The target is a YlmC/YmxH family sporulation protein from Bacillota.

Target sequence: MRASELDGKEVIDIQSGERYGVLKKSELLLDLSTGTVESLVIVKRGWTGRDVEVKTIPWRSIQKISDELILFEDRETTASGETDPRNI

Starting minibinder: PPRYLSEEERAEAKRQFRELVERARRGEKVARARPGASPFEFEDGDVEVIASYPPNGIILVRLLQ

The predicted pose of the binder on its target:
Amino acid sequence: MRASELDGKEVIDIQSGERYGVLKKSELLLDLSTGTVESLVIVKRGWTGRDVEVKTIPWRSIQKISDELILFEDRETTASGETDPRNI
Amino acid sequence: PPRYLSEEERAEAKRQFRELVERARRGEKVARARPGASPFEFEDGDVEVIASYPPNGIILVRLLQ
């Protein structure tokens, strides 16, 4: 999928049911050493040019991307070990 | 922690981003939406480089369109 297709999707934490709003002009943290996306950054800009950073979502925590939704599950600790090595 | 960009920092981040695109074009790993998903694709016009975090090798890009 192309990076520009993320705009217009609503971000939801499937564990809590929290909704983080619809992406507009979203930002990514890219890890240049590995060539991967590190995180999705949700940024609200709609007034006076001041950035308001709402949430940084680890890319690996995203469980599903549909036409209208981005679903993530924030898992900092796993019992099974190394499947989510996001502790940096 | 403020994200500041000097002209020099923007130029360096653009160079690093072009290297990432070049690596992806040669078939190196590219970002995926989730494990096992199709590769996440970048094109020259898709992003604007906003900042870099040199200690971690991470850049911040904004999606265009």
């Amino acid at each position: 999928m192309r990076a520009s297709e993320l705009d217009g999707k609503e971000v939801i934490d499937i564990q809590s049911g929290e909704r983080y709003g619809v992406l507009k002009k979203s930002e990514l943290l890219l890890d240049l050493s590995t060539g991967t996306v590190e995180s999705l950054v949700i940024v609200k800009r709609g007034w006076t040019g001041r950035d308001v950073e709402v949430k940084t979502i680890p890319w690996r925590s995203i469980q599903k991307i549909s036409d209208e939704l981005i679903l993530f599950e924030d898992r900092e600790t796993t019992a099974s070990g190394e499947t989510d090595p996001r502790n940096i | 922690p403020p994200r500041y960009l000097s002209e020099e920092e923007r130029a360096e981040a653009k160079r690093q981003f072009r290297e990432l695109v070049e690596r992806a074009r040669r078939g190196e790993k590219v970002a995926r939406a989730r494990p096992g998903a199709s590769p996440f694709e970048f094109e020259d016009g898709d992003v604007e480089v906003i900042a870099s975090y040199p200690p971690n090798g991470i850049i911040l890009v904004r999606l265009l369109q």

Every structure and binding outcome described here is a computed prediction, not a measurement.

## Design 1

Q: How does R32I/P39Y compare with the starting binder, our first incumbent?

A: It is a predicted loss. Binder R32 made a backbone hydrogen bond to target W59, and binder P39 paired with the backbone of target M1. Replacing proline may loosen this loop, but the new complex is too uncertain to show a cause.

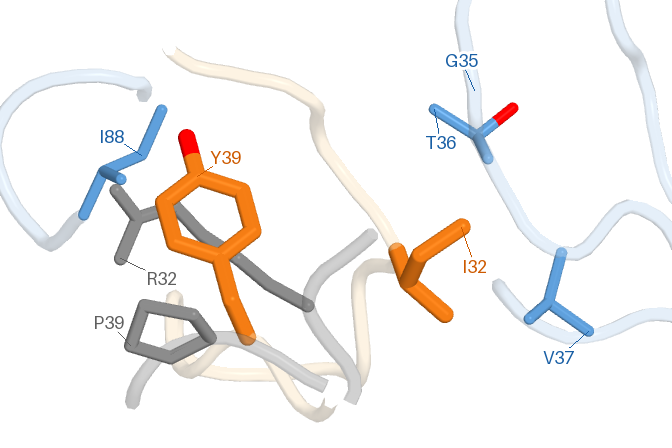
R32I/P39Y near target G35, T36, V37 and I88, with the old binder overlaid on the new pose, old side chains gray, new ones orange and target residues blue. Here and below, any dashes link polar atoms that lie close in one sampled model; the description keeps to bonds found in a majority of the models.

## Design 2

Q: What does E41W/I59W/L60N do?

A: A predicted loss follows, with no reliable binding pose. Binder E41 bonded to target M1's backbone, while binder I59 touched target L30 and L32, and binder L60 touched target E27, L29 and V41. Tryptophan may be too bulky here, and asparagine too polar.

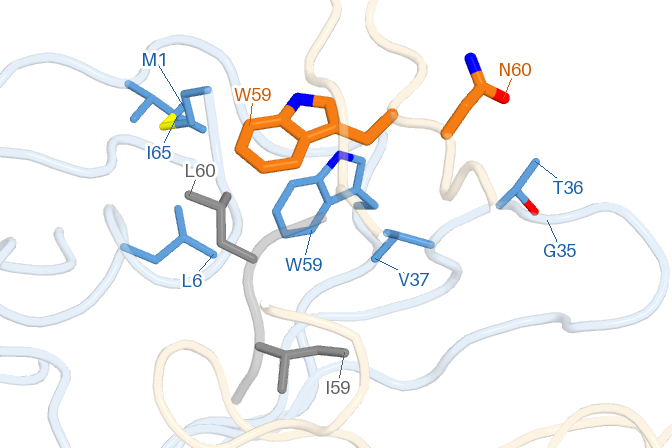
I59W/L60N, old binder overlaid on the new pose, with target M1, L6, V37 and W59.

## Design 3

Q: How does the binder fare with R32K/L63R?

A: It takes a predicted loss. Lysine keeps the charge at binder position 32, but arginine adds one where binder L63 nestled against target A3, S26 and L28. That largely nonpolar spot may disfavor charge, though the new pose is uncertain.

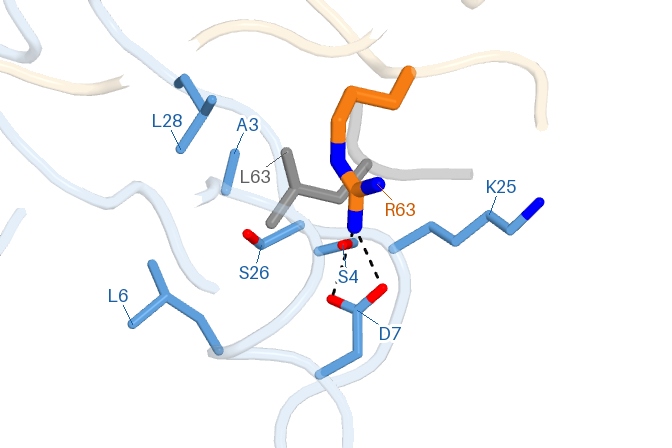
L63R with target A3, S26 and L28.

## Design 4

Q: What comes of A31F/L63V?

A: A predicted gain makes this the incumbent. Binder A31 touched target V37; F31 instead forms a backbone hydrogen bond with target G35, and binder A33 now reaches target W59. The smaller binder V63 keeps leucine's contacts. A better-seated loop may be responsible, but neither edit is tested alone.

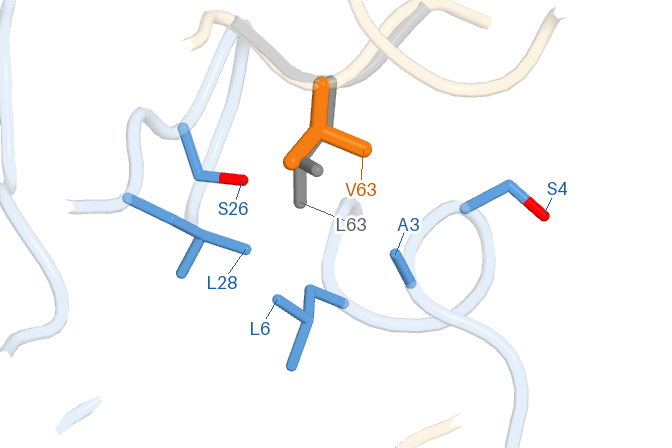
L63V with target A3, S26 and L28.

## Design 5

Q: Where does N56M/R62F lead?

A: To a large predicted loss, without a dependable pose. Binder N56 only grazed target D31 and S33, whereas binder R62 formed salt bridges with target E27 and D51. Phenylalanine cannot pair with those acids, which may outweigh removing a positive charge near target R45.

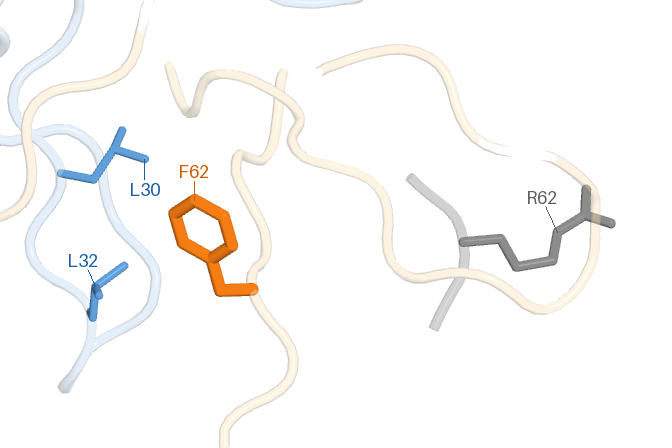
R62F, old binder overlaid on the new pose, with target L30 and L32.

## Design 6

Q: What happens with E41V/I59Y?

A: The result is a predicted loss. Binder E41 lay against target R2 and bonded to the backbone on either side; binder I59 fitted against target L30 and L32. Valine may distort the loop, or tyrosine crowd the leucines, but the new placement is too doubtful to tell.

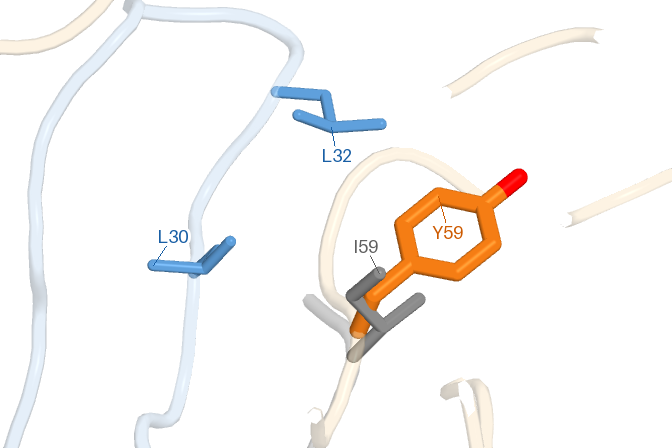
I59Y with target L30 and L32.

## Design 7

Q: How does F17L/D46P/Q65R turn out?

A: The predicted loss is large, and no convincing pose emerges. Binder F17 covered target L30, binder D46 paired with target R2, and binder Q65 only brushed the target. Less nonpolar cover and a missing salt bridge could both contribute.

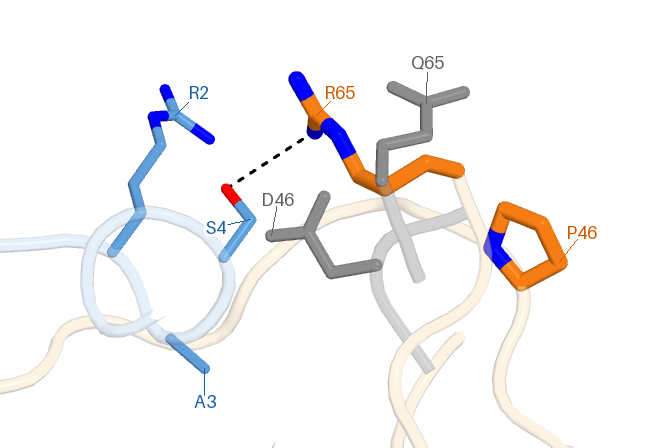
D46P/Q65R with target R2, A3 and S4.

## Design 8

Q: What is the effect of F40E/I59M?

A: It brings a large predicted loss. Binder F40 sat among target M1, A3, L6, L28, V37 and W59, a nonpolar pocket where burying glutamate is probably costly. Methionine also changes the side chain facing target L30 and L32, and the uncertain pose cannot separate these effects.

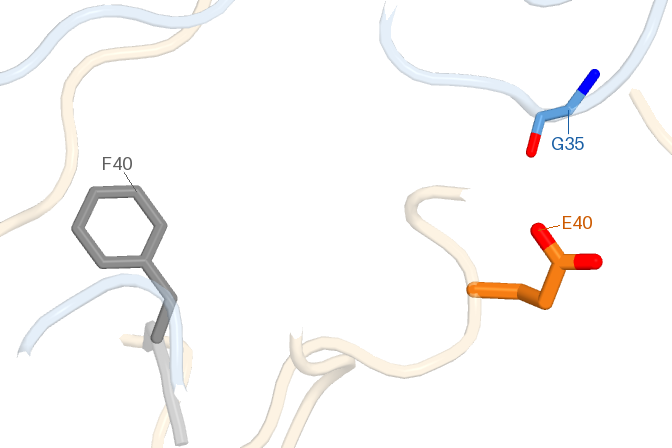
F40E, old binder overlaid on the new pose, with target G35.

## Design 9

Q: What about the aromatic pair V63F/Q65Y?

A: This gives a predicted loss and an unreliable pose. Binder V63 fitted against target A3, S26 and L28, while binder Q65 hardly reached target S4 and D7. Since leucine and valine both fit at binder position 63, a rigid ring may be too large there.

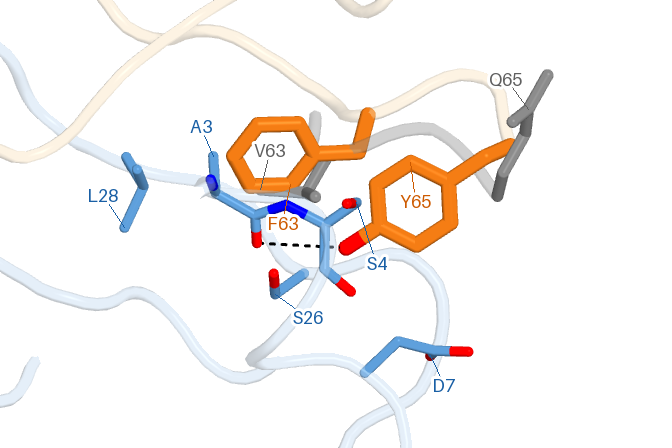
V63F/Q65Y with target A3, S4, D7, S26 and L28.

## Design 10

Q: How does F17V/E43L/Y53F compare with the incumbent?

A: It shows a large predicted loss, with no trustworthy placement. Valine shortens the side chain that reached target L30, and leucine removes binder E43's salt bridge to target R2. Either seems a likelier cause than altering binder Y53, which scarcely met target L29.

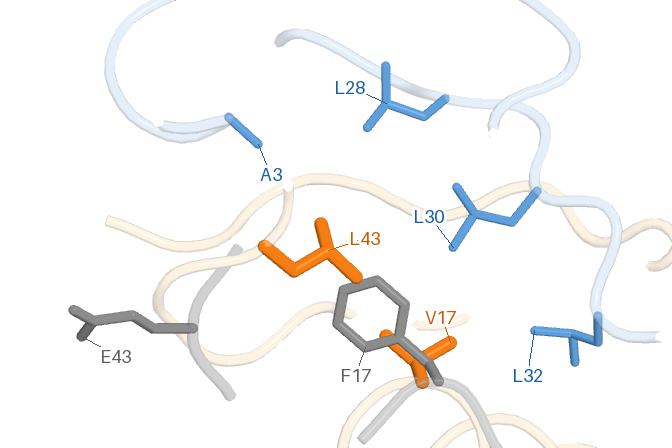
F17V/E43L, old binder overlaid on the new pose, with target A3, L28, L30 and L32.

## Design 11

Q: What do the strand edits G57N/I58M/V61I produce?

A: A predicted gain, and a new incumbent. Binder N57 keeps the backbone bond to target L32, rests against it, and adds a hydrogen bond to target S33. Binder M58 reaches target L30 as well as L29 and D31, while binder I61 retains valine's contacts. Together they appear to fill out the interface while preserving strand pairing.

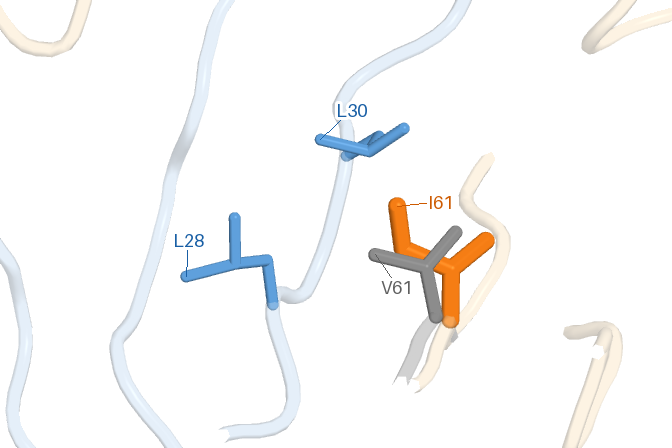
V61I with target L28 and L30.

## Design 12

Q: What follows from L20Y/I59V/L60M?

A: The outcome is a predicted loss. Binder Y20, in the helix, adds a hydrogen bond to target G35's backbone, but binder F31 loses its own. The shorter binder V59 no longer covers target L30, and binder M60 keeps leucine's partners. The new contacts apparently fail to repay those surrendered.

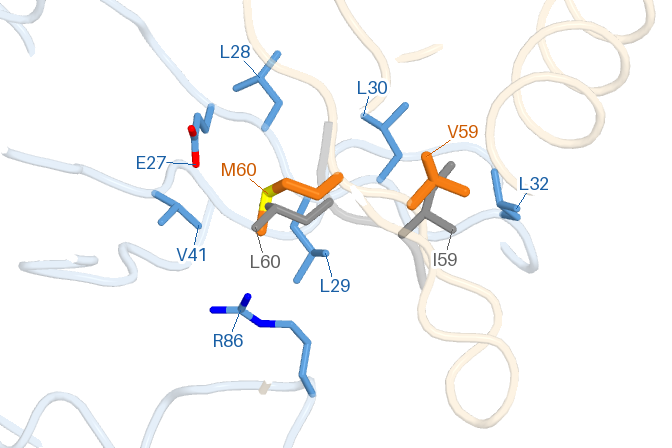
I59V/L60M with target E27, L29, L30, L32 and V41.

## Design 13

Q: How does the interface respond to F31E/F40Y?

A: With a large predicted loss. Binder E31 trades the backbone bond to target G35 for contact with target T36. Binder Y40 finds no lasting contact, and binder E41 lets go of target M1 and R2. The pocket may reject even an added hydroxyl, although the glutamate could also displace the loop.

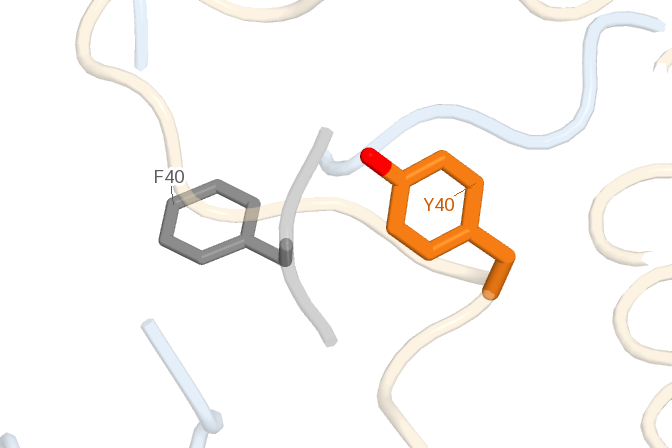
F40Y, old binder overlaid on the new pose, with no target residue near enough to draw.

## Design 14

Q: What does K29V/V49P change?

A: It yields a large predicted gain and becomes the incumbent. Neither position steadily touches the target, before or after. Elsewhere, binder F31 settles against target G35 and T36, and binder P1 meets target V41, while some backbone bonds in the loop disappear. The contacts do not explain the gain; an effect on the binder's own shape is possible.

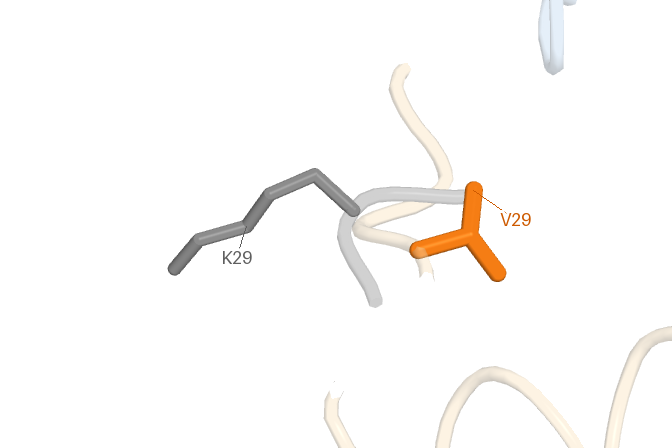
K29V, with no target residue near enough to draw.

## Design 15

Q: Where does A37D/F40M/Y53F land?

A: At a large predicted loss. Binder D37 gives up alanine's contacts with target N87 and I88. Binder M40 touches target M1, V37 and W59 but misses A3 and L28, suggesting that a flexible chain fills the pocket less well than a ring. Binder F53 still meets target L29.

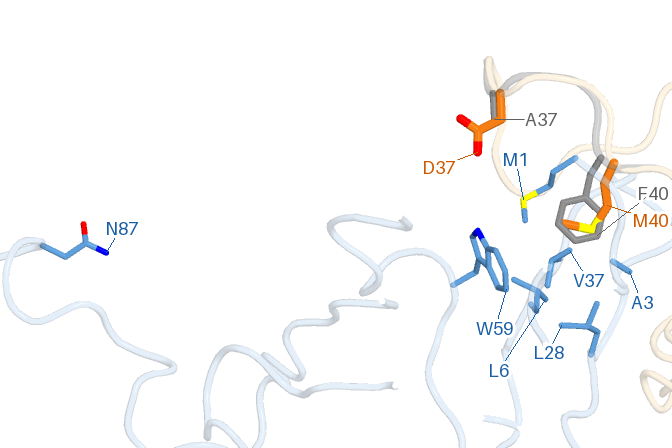
A37D/F40M with target M1, A3, L28, V37, W59 and N87.

## Design 16

Q: What results from F31L/M58E?

A: The design suffers a large predicted loss. Binder F31 spanned target L30, G35, T36 and V37; leucine reaches only G35. Binder E58 loses contact with target D31 and sits near target E38. Reduced cover and charge repulsion are both plausible causes.

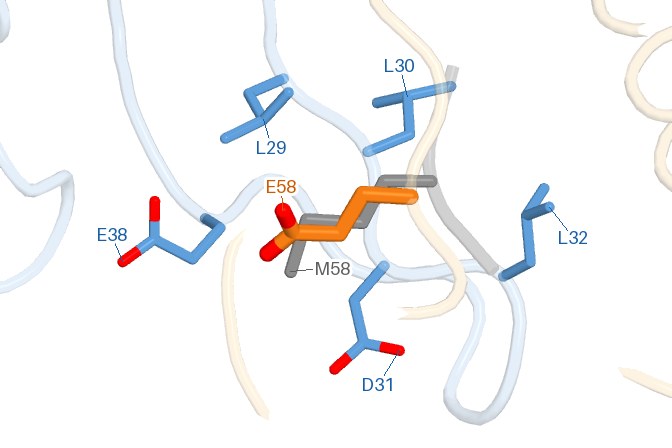
M58E with target L29, L30, D31 and E38.

## Design 17

Q: How does R3A/E41D perform?

A: A large predicted loss results. Alanine removes binder R3's salt bridge to target E27, whereas binder D41 keeps glutamate's contacts with target M1, R2 and A3. The lost bridge is the more visible explanation, but contacts also shift elsewhere, and aspartate may contribute.

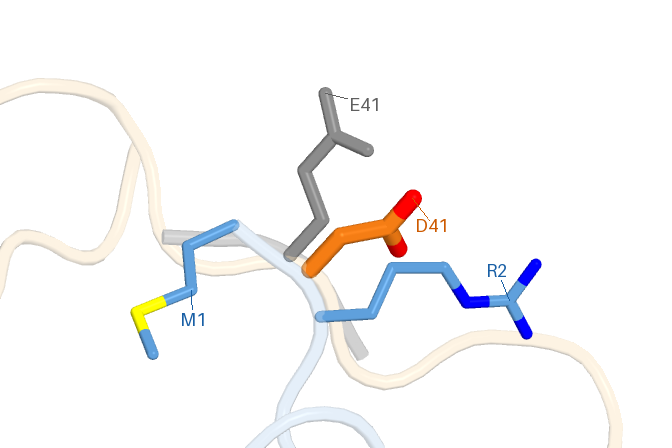
E41D with target M1 and R2.

## Design 18

Q: What is the outcome of F31I/Q65I?

A: It comes out as a predicted loss. Of phenylalanine's partners, binder I31 retains only target G35. Binder I65 still touches target D7 but cannot make glutamine's hydrogen bond to the backbone of target K24. Binder R3's salt bridge also disappears, so several changes may share the cost.

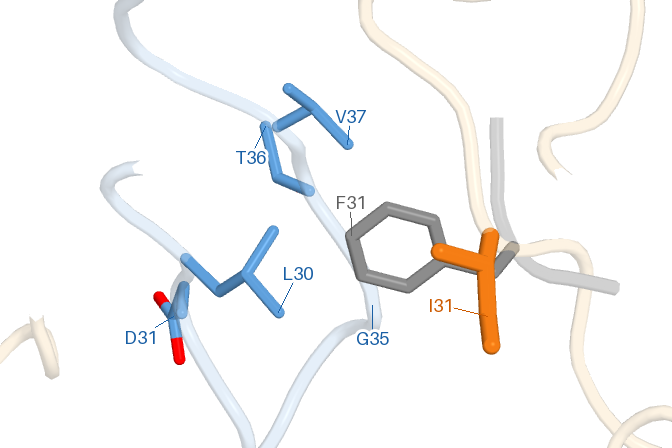
F31I with target L30, G35, T36 and V37.

## The best design

Design 14 is the best overall, a large predicted gain over the start with a confidently modelled interface. It carries K29V/A31F/V49P/G57N/I58M/V61I/L63V.

Final sequence: PPRYLSEEERAEAKRQFRELVERARRGEVVFRARPGASPFEFEDGDVEPIASYPPNNMILIRVLQ

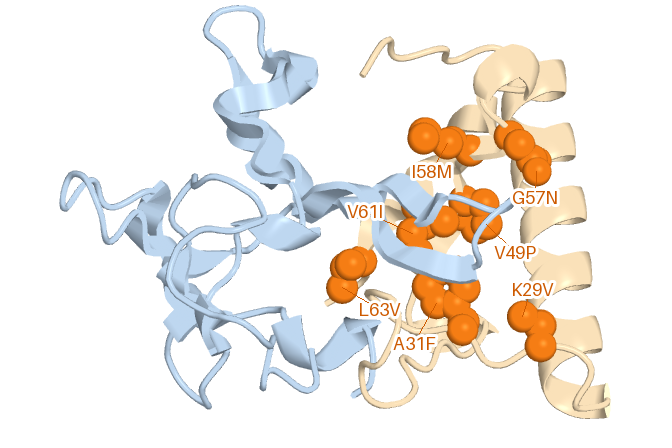
The final complex, with the target pale blue, the binder pale orange and side chains that differ from the start as orange spheres.

## What this target wants

The predictions favor a binder strand, positions 57 to 63, whose backbone pairs with target S26, L28, L30 and L32. Branched nonpolar side chains suit this leucine-rich surface: binder I59, L60, I61 and V63. Alongside them, binder M58 adds nonpolar contact and binder N57 offers target S33 a polar partner.

In the binder's long loop, they favor phenylalanine at position 40, in the pocket around target M1, A3, L28 and W59, and at position 31, across target L30 and G35 to V37. Binder F17 also covers target L30. Around the rim they favor complementary chemistry: binder E43 and D46 facing target R2, binder R3 and R62 facing target E27, and binder Q65 bonding to target K24's backbone.

The predictions disfavor designs that replace these phenylalanines, remove the salt bridges, put aromatic rings at binder positions 59 or 63, or introduce an acid at 58 or an arginine at 63. Because the edits come in groups, each single-position preference remains an inference.